The surface this antibody covers runs along a helix, around a glycine-containing loop and onto a strand, and it is dotted with acidic side chains. It belongs to a putative Se/S carrier protein-like domain from Tumebacillus. Nothing here has been through an assay: the structures and all effects on binding are computed.

Target: MAYWLVAFDSTHHALRAEAELEGAGLEIDIRPTPKSVTAGCALAIDFEPDDFDAVRAIIEDREIVVRGYFKPQGEGYELLQA

Starting Fv: VH: QVQLVQSGAEVKKPGSSVKVSCKASGGTSRLRDASWVRQAPGQGLEWMGWIKPFTGMTNYAQKFQGRVIITADESSNTAYMELNSLKSEDTAVYYCAKLSRVLNADGKYDFGRVLAIWGQGTMVTVSS VL: DIVLTQTPLSLPVSLGDQASISCRSSQSLLNKYGLTFLHWYLQKPGQSPKLLIYKISNRASGVPDRFSGSGSGTDFTLKISRVEAEDLGVYFCSQAGYGLPITFGAGTKLELK

Structure prediction before any mutation:
């Protein structure tokens, strides 16, 4: 599946983002951040690529702090935006 | 567009179990959620429960708690509903449905937390 | 559980009539994000339900503009300005509240007099 990710360094911000995105009716899943994106124990939210602008708008409007946005590239991920 | 295709009709005896499958196809996204909704002949719609296949998290309507088991196979994009201890009152059409973005009348995709995609239904008849 | 009460349960009409169907919720459907996940479906005999209206008033693709939805809080209405033969069937309202079971109204059968 070719989902994109928004990654978090803060569990608090990840859980807030999950609540806001689900509350807006977006199709998302919270998951452990892939090791290719971070070495630490962190959370990410996957989403449909076509929803990127909506996801970003909600996160920015709610002032949720993210590590960045990523898309699949080969066996890892490419940073789209920090 | 994603399509939900269900397994075929079944005839069951009271006391037995039935397991209905629901396969998502025709899209690029994995099945993120599946609800099961039943409809007895001439009656309304009754939500039975829900699964998120990625995590395995389920939620069951209280009426069916203890009798229904909803599972999923993420690798095959298939959800399953098993109903145990069948009674004649369980005779119904069983639908799977999923939340989806909606293509609206303005030609835009929109979000809504709405069961927008439904399977064709599976008739389960329970008779002695 | 949120109970949705539809009225009427049967609505006999002539083609060309205006039709109005009510859905009342046992509690407010306005969530803390300012959204209301109240939807309307049409089910024709032998078919799965099809989405007509989502989030109170938004028409799904292919749904004619003679269908309109309105309401807020606990009271919601589906209107058909001029009933056509293809509109006959059973109409259900539904709510998909965050973290709550999805529930449906009992249905309103739109049928010819």
């Amino acid at each position: 599946m070719a989902y994109w990710l928004v990654a978090f360094d803060s569990t608090h911000h990840a859980l807030r983002a999950e609540a806001e995105l689900e509350g807006a009716g977006l199709e998302i899943d919270i998951r452990p951040t892939p090791k290719s994106v971070t070495a630490g124990c962190a959370l990410a939210i996957d989403f449909e690529p076509d929803d990127f602008d909506a996801v970003r708008a909600i996160i920015e409007d709610r002032e949720i702090v993210v590590r960045g946005y990523f898309k699949p590239q080969g066996e890892g991920y490419e940073l789209l935006q920090a | 567009q994603v399509q939900l295709v269900q397994s075929g009709a079944e005839v069951k005896k009271p006391g037995s179990s039935v397991k209905v499958s629901c396969k998502a196809s025709g899209g690029t996204s994995r099945l993120r959620d599946a609800s099961w909704v039943r409809q007895a002949p001439g009656q309304g719609l009754e939500w039975m429960g829900w699964i998120k296949p990625f995590t395995g998290m389920t939620n069951y309507a209280q009426k069916f708690q203890g009798r229904v088991i909803i599972t999923a196979d993420e690798s095959s994009n298939t959800a399953y509903m098993e109903l145990n201890s069948l009674k004649s009152e369980d005779t119904a059409v069983y639908y799977c449905a999923k939340l989806s973005r909606v293509l609206n009348a303005d030609g835009k995709y929109d979000f809504g937390r709405v069961l927008a995609i439904w399977g064709q239904g599976t008739m389960v008849t329970v008779s002695s | 559980d949120i109970v949705l009460t539809q009225t009427p349960l049967s609505l006999p009409v002539s083609l060309g009539d205006q039709a109005s169907i009510s859905c009342r919720s046992s509690q407010s459907l306005l969530n803390k994000y300012g959204l209301t996940f109240l939807h309307w479906y049409l089910q024709k005999p032998g078919q799965s339900p099809k989405l007509l209206i989502y989030k109170i008033s938004n028409r799904a693709s292919g749904v004619p503009d003679r269908f309109s939805g309105s309401g807020s809080g606990t009271d919601f209405t589906l209107k058909i300005s001029r009933v056509e033969a293809e509109d006959l069937g059973v109409y259900f309202c539904s709510q998909a509240g965050y973290g709550l079971p999805i529930t449906f109204g009992a249905g309103t059968k739109l049928e010819l007099k």

Numbering is sequential along each chain. Antibody residues are marked HC (heavy chain) or LC (light chain), and unmarked residues are the target's. Each mutant is compared with the parent sequence, the best design so far.

## Mutant 1: HC Arg30, Arg101 and Phe111

We begin with HC Arg30→Met, HC Arg101→His and HC Phe111→Asp. HC Arg30 (CDR-H1) forms salt bridges with Asp29 and Asp46. In CDR-H3, HC Arg101 pairs with Asp50 and Asp51, while HC Phe111 rests on Leu26, Asp51 and Ala54.

According to the structural model, these mutations sharply decrease binding. No reliable pose emerges. Removing positive charge and adding an acid probably suits this surface poorly, though the effects cannot be separated.

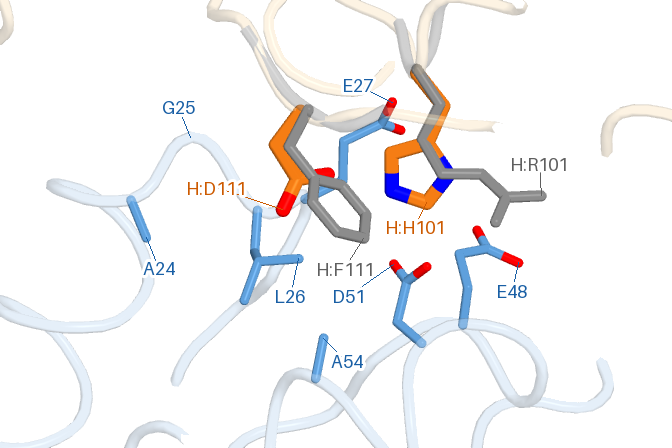
HC Phe111→Asp and HC Arg101→His overlaid on the parent pose near Leu26, Glu27 and Asp51, with old side chains gray, new ones orange and target residues blue. In every panel, a dashed line is a polar contact in that particular model; the text counts only contacts that most of the models share.

## Mutant 2: HC Arg30, Arg32 and Lys52

Next come HC Arg30→Phe, HC Arg32→Glu and HC Lys52→Asn. The original residues all pair with Asp29. HC Arg32 also reaches Asp46 and Glu48, and HC Lys52 (CDR-H2) reaches Glu22.

The way I read the prediction, this is a loss for binding. The model cannot place the antibody with confidence, plausibly because so much complementary charge goes at once.

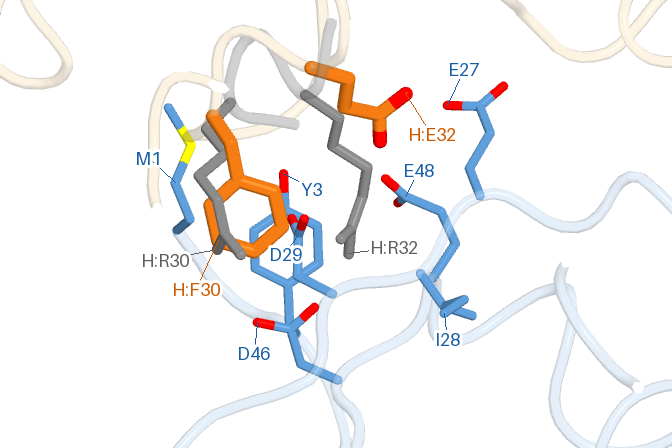
HC Arg32→Glu and HC Arg30→Phe overlaid on the parent pose near Tyr3, Asp29, Asp46 and Glu48.

## Mutant 3: HC Phe54

HC Phe54→Arg replaces a CDR-H2 ring that lies against Asp29 and Arg31.

Per the model, binding moves downward. The arginine keeps those neighbors and hydrogen-bonds to the Ile30 backbone, but the HC Arg32 salt bridge to Glu48 disappears, as do backbone hydrogen bonds involving HC Lys52 and HC Arg101. A positive charge may be unwelcome so close to Arg31.

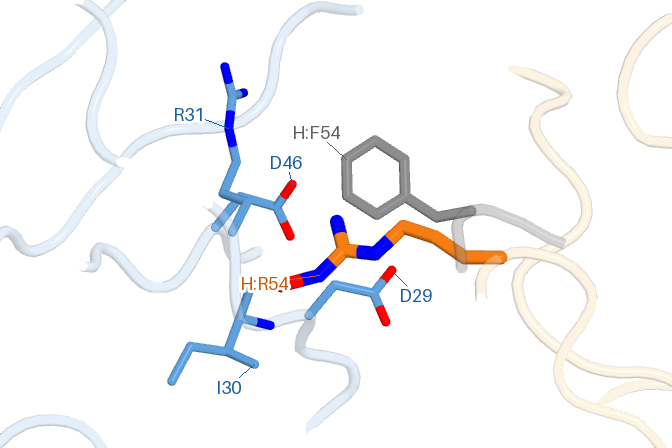
HC Phe54→Arg beside Asp29, Ile30 and Arg31.

## Mutant 4: HC Ser29, Arg32 and Phe54

This mutant combines HC Ser29→Glu, HC Arg32→Thr and HC Phe54→Leu. The serine only grazes Met1 and Tyr3, the arginine pairs with Asp29, Asp46 and Glu48, and the ring covers Asp29 and Arg31.

As a result, a great deal of predicted affinity is gained, and this becomes the parent sequence. The pose shifts: HC Thr32 sits against Asp29 and HC Leu54 against Arg31, while HC Glu29 finds no lasting partner. HC Lys52 gains a salt bridge to Glu18, and HC Thr55 settles onto Ile30 and Arg31. Smaller side chains may let the antibody seat better on the strand, even at the cost of salt bridges, but no one mutation can take the credit.

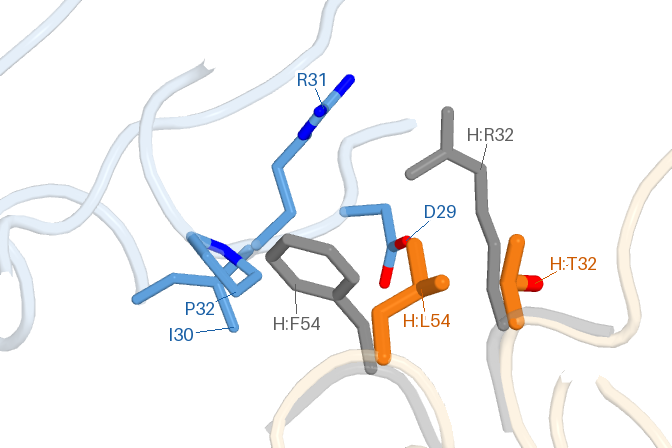
HC Arg32→Thr and HC Phe54→Leu near Asp29, Ile30 and Arg31, with the old antibody overlaid on the new pose.

## Mutant 5: HC Leu103

HC Leu103→Lys changes a CDR-H3 residue with no consistent target contact.

With this mutation, predicted affinity holds roughly steady, and the parent stays. The lysine finds no partner either, and LC Phe37 slips off Gly23. Extra charge seems to offer little when it is out of the target's reach.

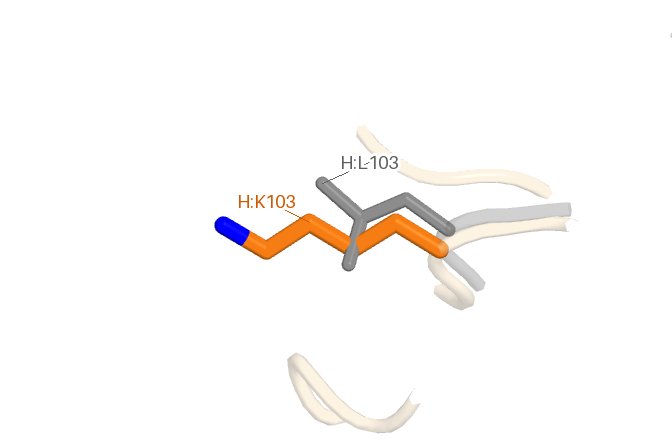
HC Leu103→Lys, with no target residue close enough to draw.

## Mutant 6: LC Tyr98

LC Tyr98→Glu replaces a CDR-L3 ring that hydrogen-bonds to Glu18 and lies along Glu18, Ala19 and Glu22.

If tested, this mutant should come out ahead of the parent, according to the model, so it is carried forward. The glutamate touches Glu22 and Gly23, and LC Tyr33 gains contact with Ile58. That extra packing may help, but the contacts do not really explain why an acid does well beside Glu22.

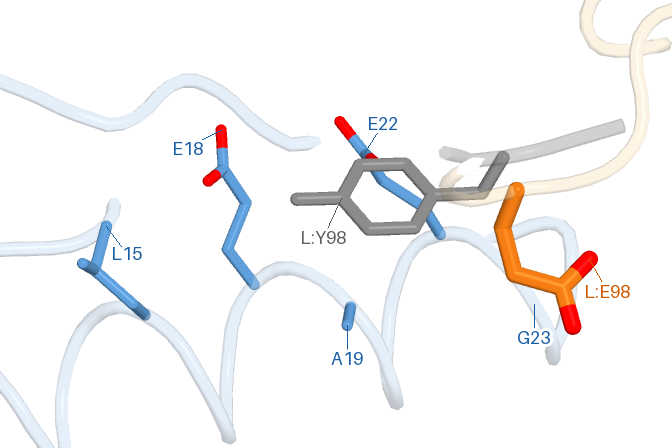
LC Tyr98→Glu beside Glu18, Ala19, Glu22 and Gly23.

## Mutant 7: LC Phe37

LC Phe37→Asp changes a CDR-L1 ring that lies over Gly23 and Gly25.

According to the structural model, this decreases binding. The aspartate makes no stable contact, and the hydrogen bond between HC Thr32 and Asp29 is lost. Glycines leave the backbone exposed, and a flat ring likely covers it better than a short, charged group can.

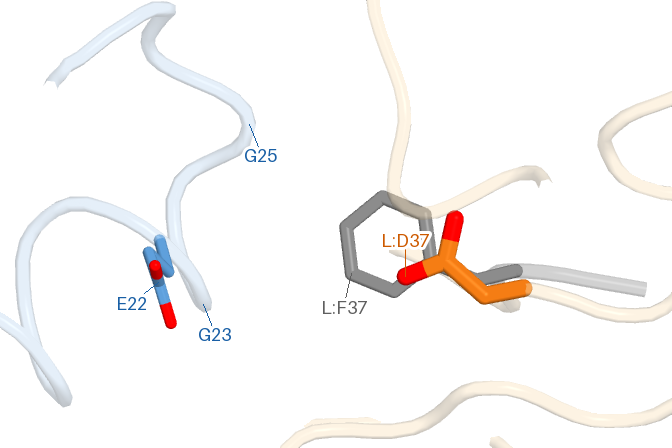
LC Phe37→Asp near Glu22, Gly23 and Gly25.

## Mutant 8: HC Arg30, Arg101 and Phe111

Here the mutations are HC Arg30→Lys, HC Arg101→Val and HC Phe111→Leu. In the current pose, HC Arg30 pairs with Asp46, HC Arg101 pairs with Glu27 and Glu48, and HC Phe111 rests on Leu26 and Glu27.

I read the computed result as a heavy loss for binding. No convincing pose is found. Valine cannot form salt bridges and leucine lacks the ring's broad face, so either could contribute.

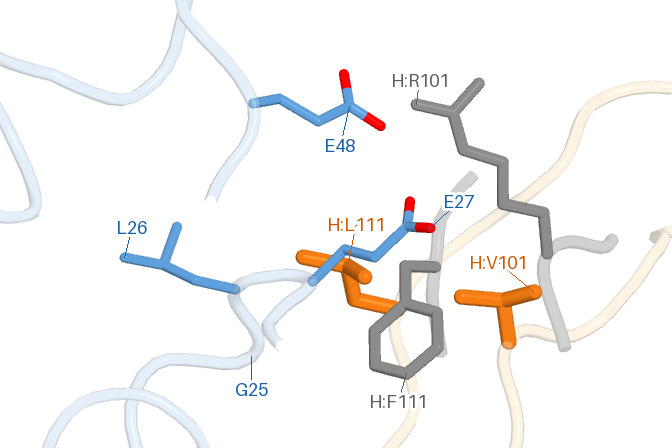
HC Phe111→Leu and HC Arg101→Val near Leu26, Glu27 and Glu48.

## Mutant 9: HC Arg113, LC Leu35 and LC Glu98

This mutant carries HC Arg113→Thr, LC Leu35→His and LC Glu98→Lys. The CDR-H3 arginine forms a salt bridge with Glu22, the CDR-L1 leucine touches Ala24, and the glutamate meets Glu22 and Gly23.

Per the model, binding moves steeply downward. LC His35 stays on Ala24 and hydrogen-bonds to its backbone, but HC Thr113 merely brushes Glu22 and Gly25, and LC Lys98 has no regular partner. Weakened contact with Glu22 is a plausible cause, though it is not isolated here.

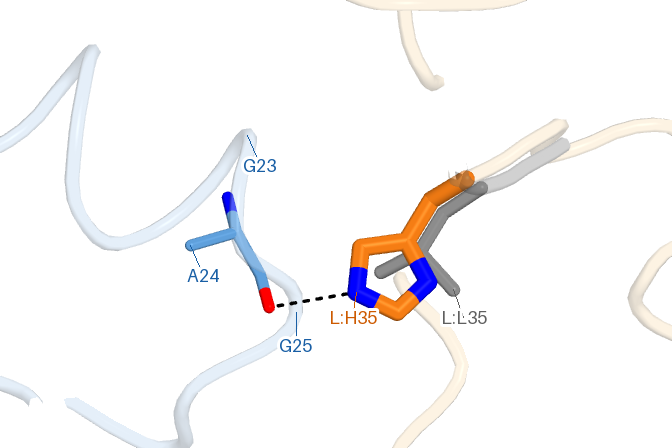
LC Leu35→His beside Gly23, Ala24 and Gly25.

## Mutant 10: HC Phe111

HC Phe111→Leu now appears alone, replacing the ring on Leu26 and Glu27.

As a result, much of the predicted affinity is lost. Leucine still touches both residues and adds Gly25, yet HC Thr32 lets go of Asp29 and HC Lys52 loses its salt bridge to Glu22. The ring may help position the rest of the heavy chain. This mutation alone could account for much of mutant 8's decline.

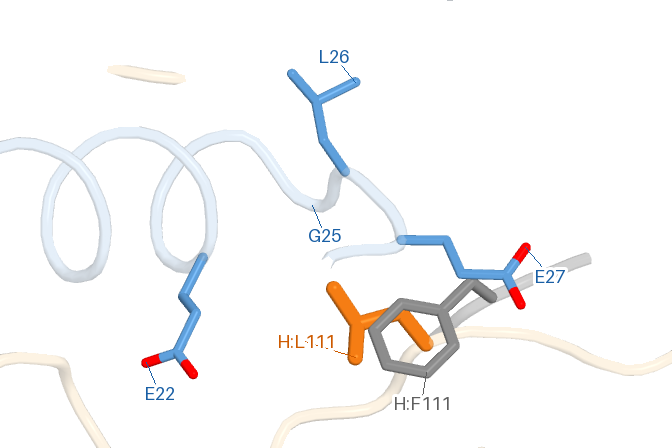
HC Phe111→Leu beside Gly25, Leu26 and Glu27.

## Mutant 11: HC Lys52, HC Arg113 and LC Lys32

The mutations are HC Lys52→Ser, HC Arg113→Ala and LC Lys32→Trp. HC Lys52 pairs with Glu18 and Glu22, HC Arg113 with Glu22, and LC Lys32 (CDR-L1) with Glu20, close to Arg62.

With these changes, predicted affinity falls sharply, and the pose becomes uncertain. Each removes a positive partner for the helix's glutamates, which probably explains the combined effect.

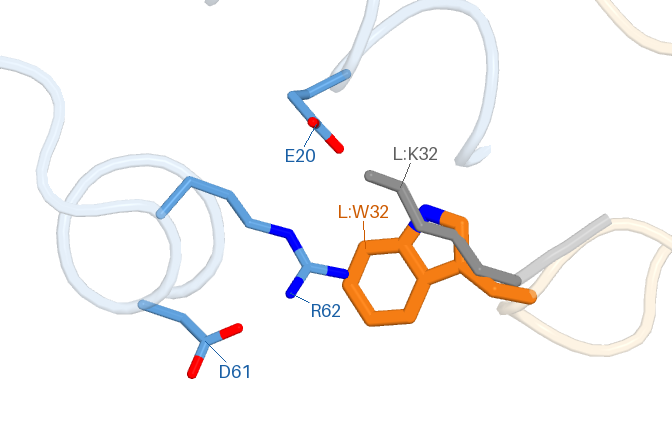
LC Lys32→Trp overlaid on the parent pose near Glu20, Asp61 and Arg62.

## Mutant 12: HC Phe111

HC Phe111→Ile puts a beta-branched side chain in place of the ring on Leu26 and Glu27.

In a test, this mutant would be expected to finish far behind the parent. Isoleucine keeps only Glu27. HC Arg101 also loses its salt bridge to Glu48, and LC Phe37 leaves Gly25. Taken with the leucine result, this suggests that the site needs the ring's size or shape as well as its hydrophobicity.

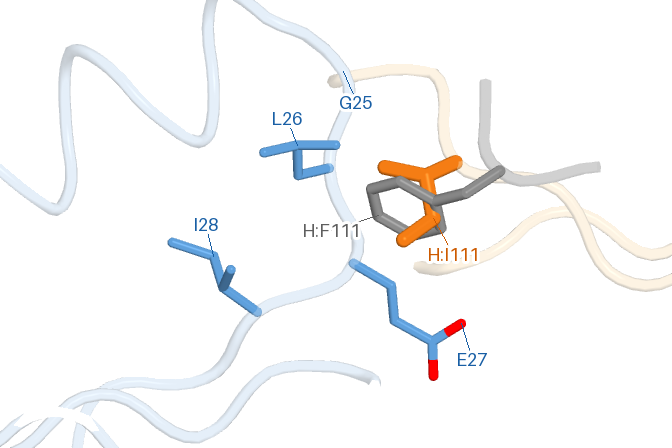
HC Phe111→Ile near Gly25, Leu26, Glu27 and Ile28.

## Mutant 13: LC Tyr33

LC Tyr33→Ile changes a CDR-L1 residue that hydrogen-bonds to Glu20 and Arg62 while nestling against Gly23, Ala24 and Ile58.

According to the structural model, this greatly decreases binding. There is no dependable pose to inspect. Isoleucine is shorter and has no hydroxyl, so it probably cannot span the two helices as tyrosine does.

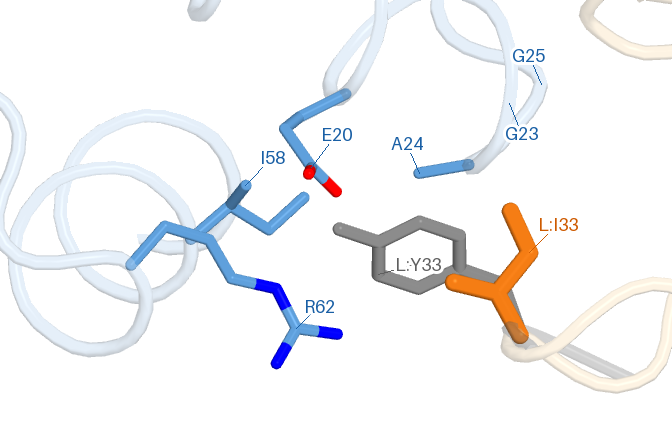
LC Tyr33→Ile overlaid on the parent pose near Glu20, Ala24, Ile58 and Arg62.

## Mutant 14: HC Lys52, LC Tyr33 and LC Phe37

This mutant combines HC Lys52→Arg, LC Tyr33→Arg and LC Phe37→Leu. The lysine pairs with Glu18 and Glu22, the tyrosine links Glu20 to Arg62, and the phenylalanine covers Gly23 and Gly25.

As I see it, the model predicts a major loss for binding. It settles on no clear pose. Removing both rings is a likely cause, and LC Arg33 might also be repelled by Arg62, but the blame cannot be divided.

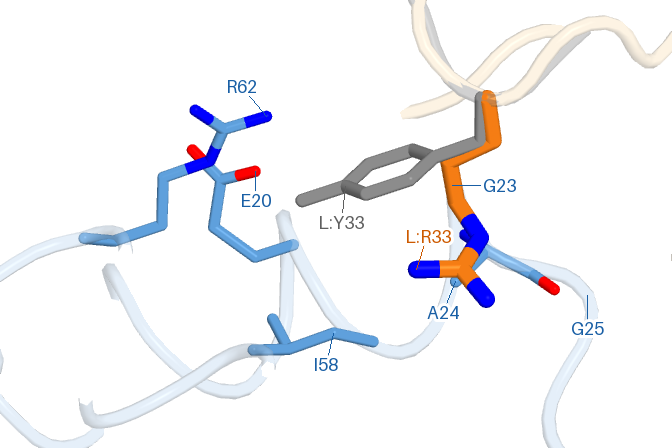
LC Tyr33→Arg overlaid on the parent pose near Glu20, Ile58 and Arg62.

## Mutant 15: LC Tyr33

LC Tyr33→Asn puts a small polar group where the tyrosine reaches Glu20, Ile58 and Arg62.

Per the model, binding moves far downward. Asparagine hydrogen-bonds to the Gly23 backbone and touches Ala24, but reaches none of those three residues. Since isoleucine also fares badly, the site seems to need a ring and a polar tip together.

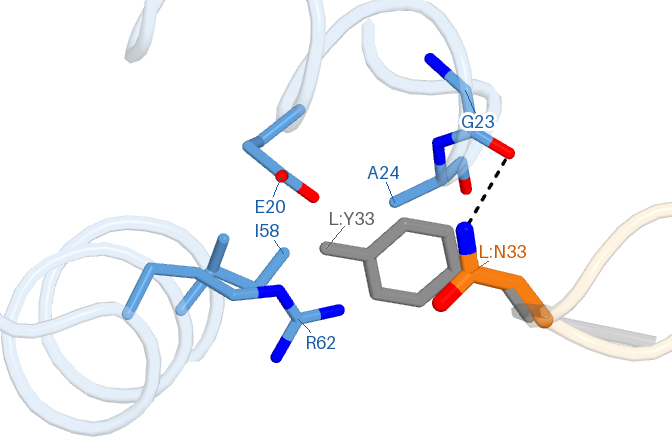
LC Tyr33→Asn near Glu20, Gly23, Ala24, Ile58 and Arg62.

## What this target wants

The best design is mutant 6, carrying HC Ser29→Glu, HC Arg32→Thr, HC Phe54→Leu and LC Tyr98→Glu. Its predicted binding is far better than the starting design's, and its modelled interface is moderately confident.

Final Fv: VH: QVQLVQSGAEVKKPGSSVKVSCKASGGTERLTDASWVRQAPGQGLEWMGWIKPLTGMTNYAQKFQGRVIITADESSNTAYMELNSLKSEDTAVYYCAKLSRVLNADGKYDFGRVLAIWGQGTMVTVSS VL: DIVLTQTPLSLPVSLGDQASISCRSSQSLLNKYGLTFLHWYLQKPGQSPKLLIYKISNRASGVPDRFSGSGSGTDFTLKISRVEAEDLGVYFCSQAGEGLPITFGAGTKLELK

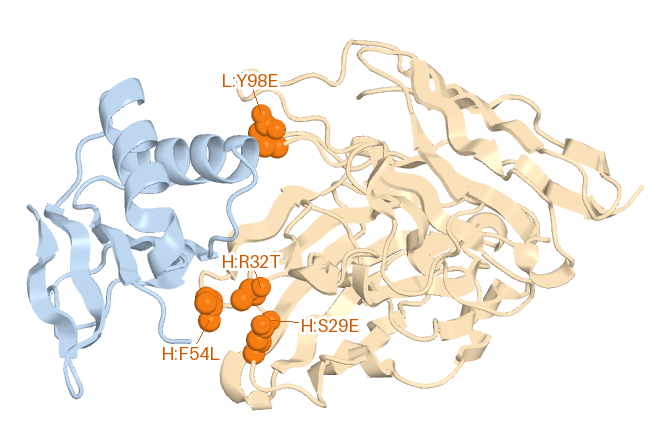
The final complex, with the target pale blue, the antibody pale orange and side chains that differ from the start as orange spheres.

The predictions most clearly favor aromatic rings around the end of the helix and the following loop: LC Tyr33 between Glu20 and Arg62, HC Phe111 on Leu26 and Glu27, and LC Phe37 over the glycines.

They also favor positive side chains that reach an acid: HC Lys52 and HC Arg113 at Glu22, LC Lys32 at Glu20, HC Arg101 at Glu27 and Glu48, and HC Arg30 at Asp46. That evidence is softer, because these residues were only changed in groups. Along the strand, the compact HC Thr32 and HC Leu54 are favored as a set with HC Glu29. On the helix, LC Glu98 is preferred to tyrosine, for unclear reasons.

The models argue against shrinking the three rings, stripping several salt bridges from the helix at once, or placing an arginine against Arg31. Even on this acidic surface, positive charge appears to help only where it has a partner.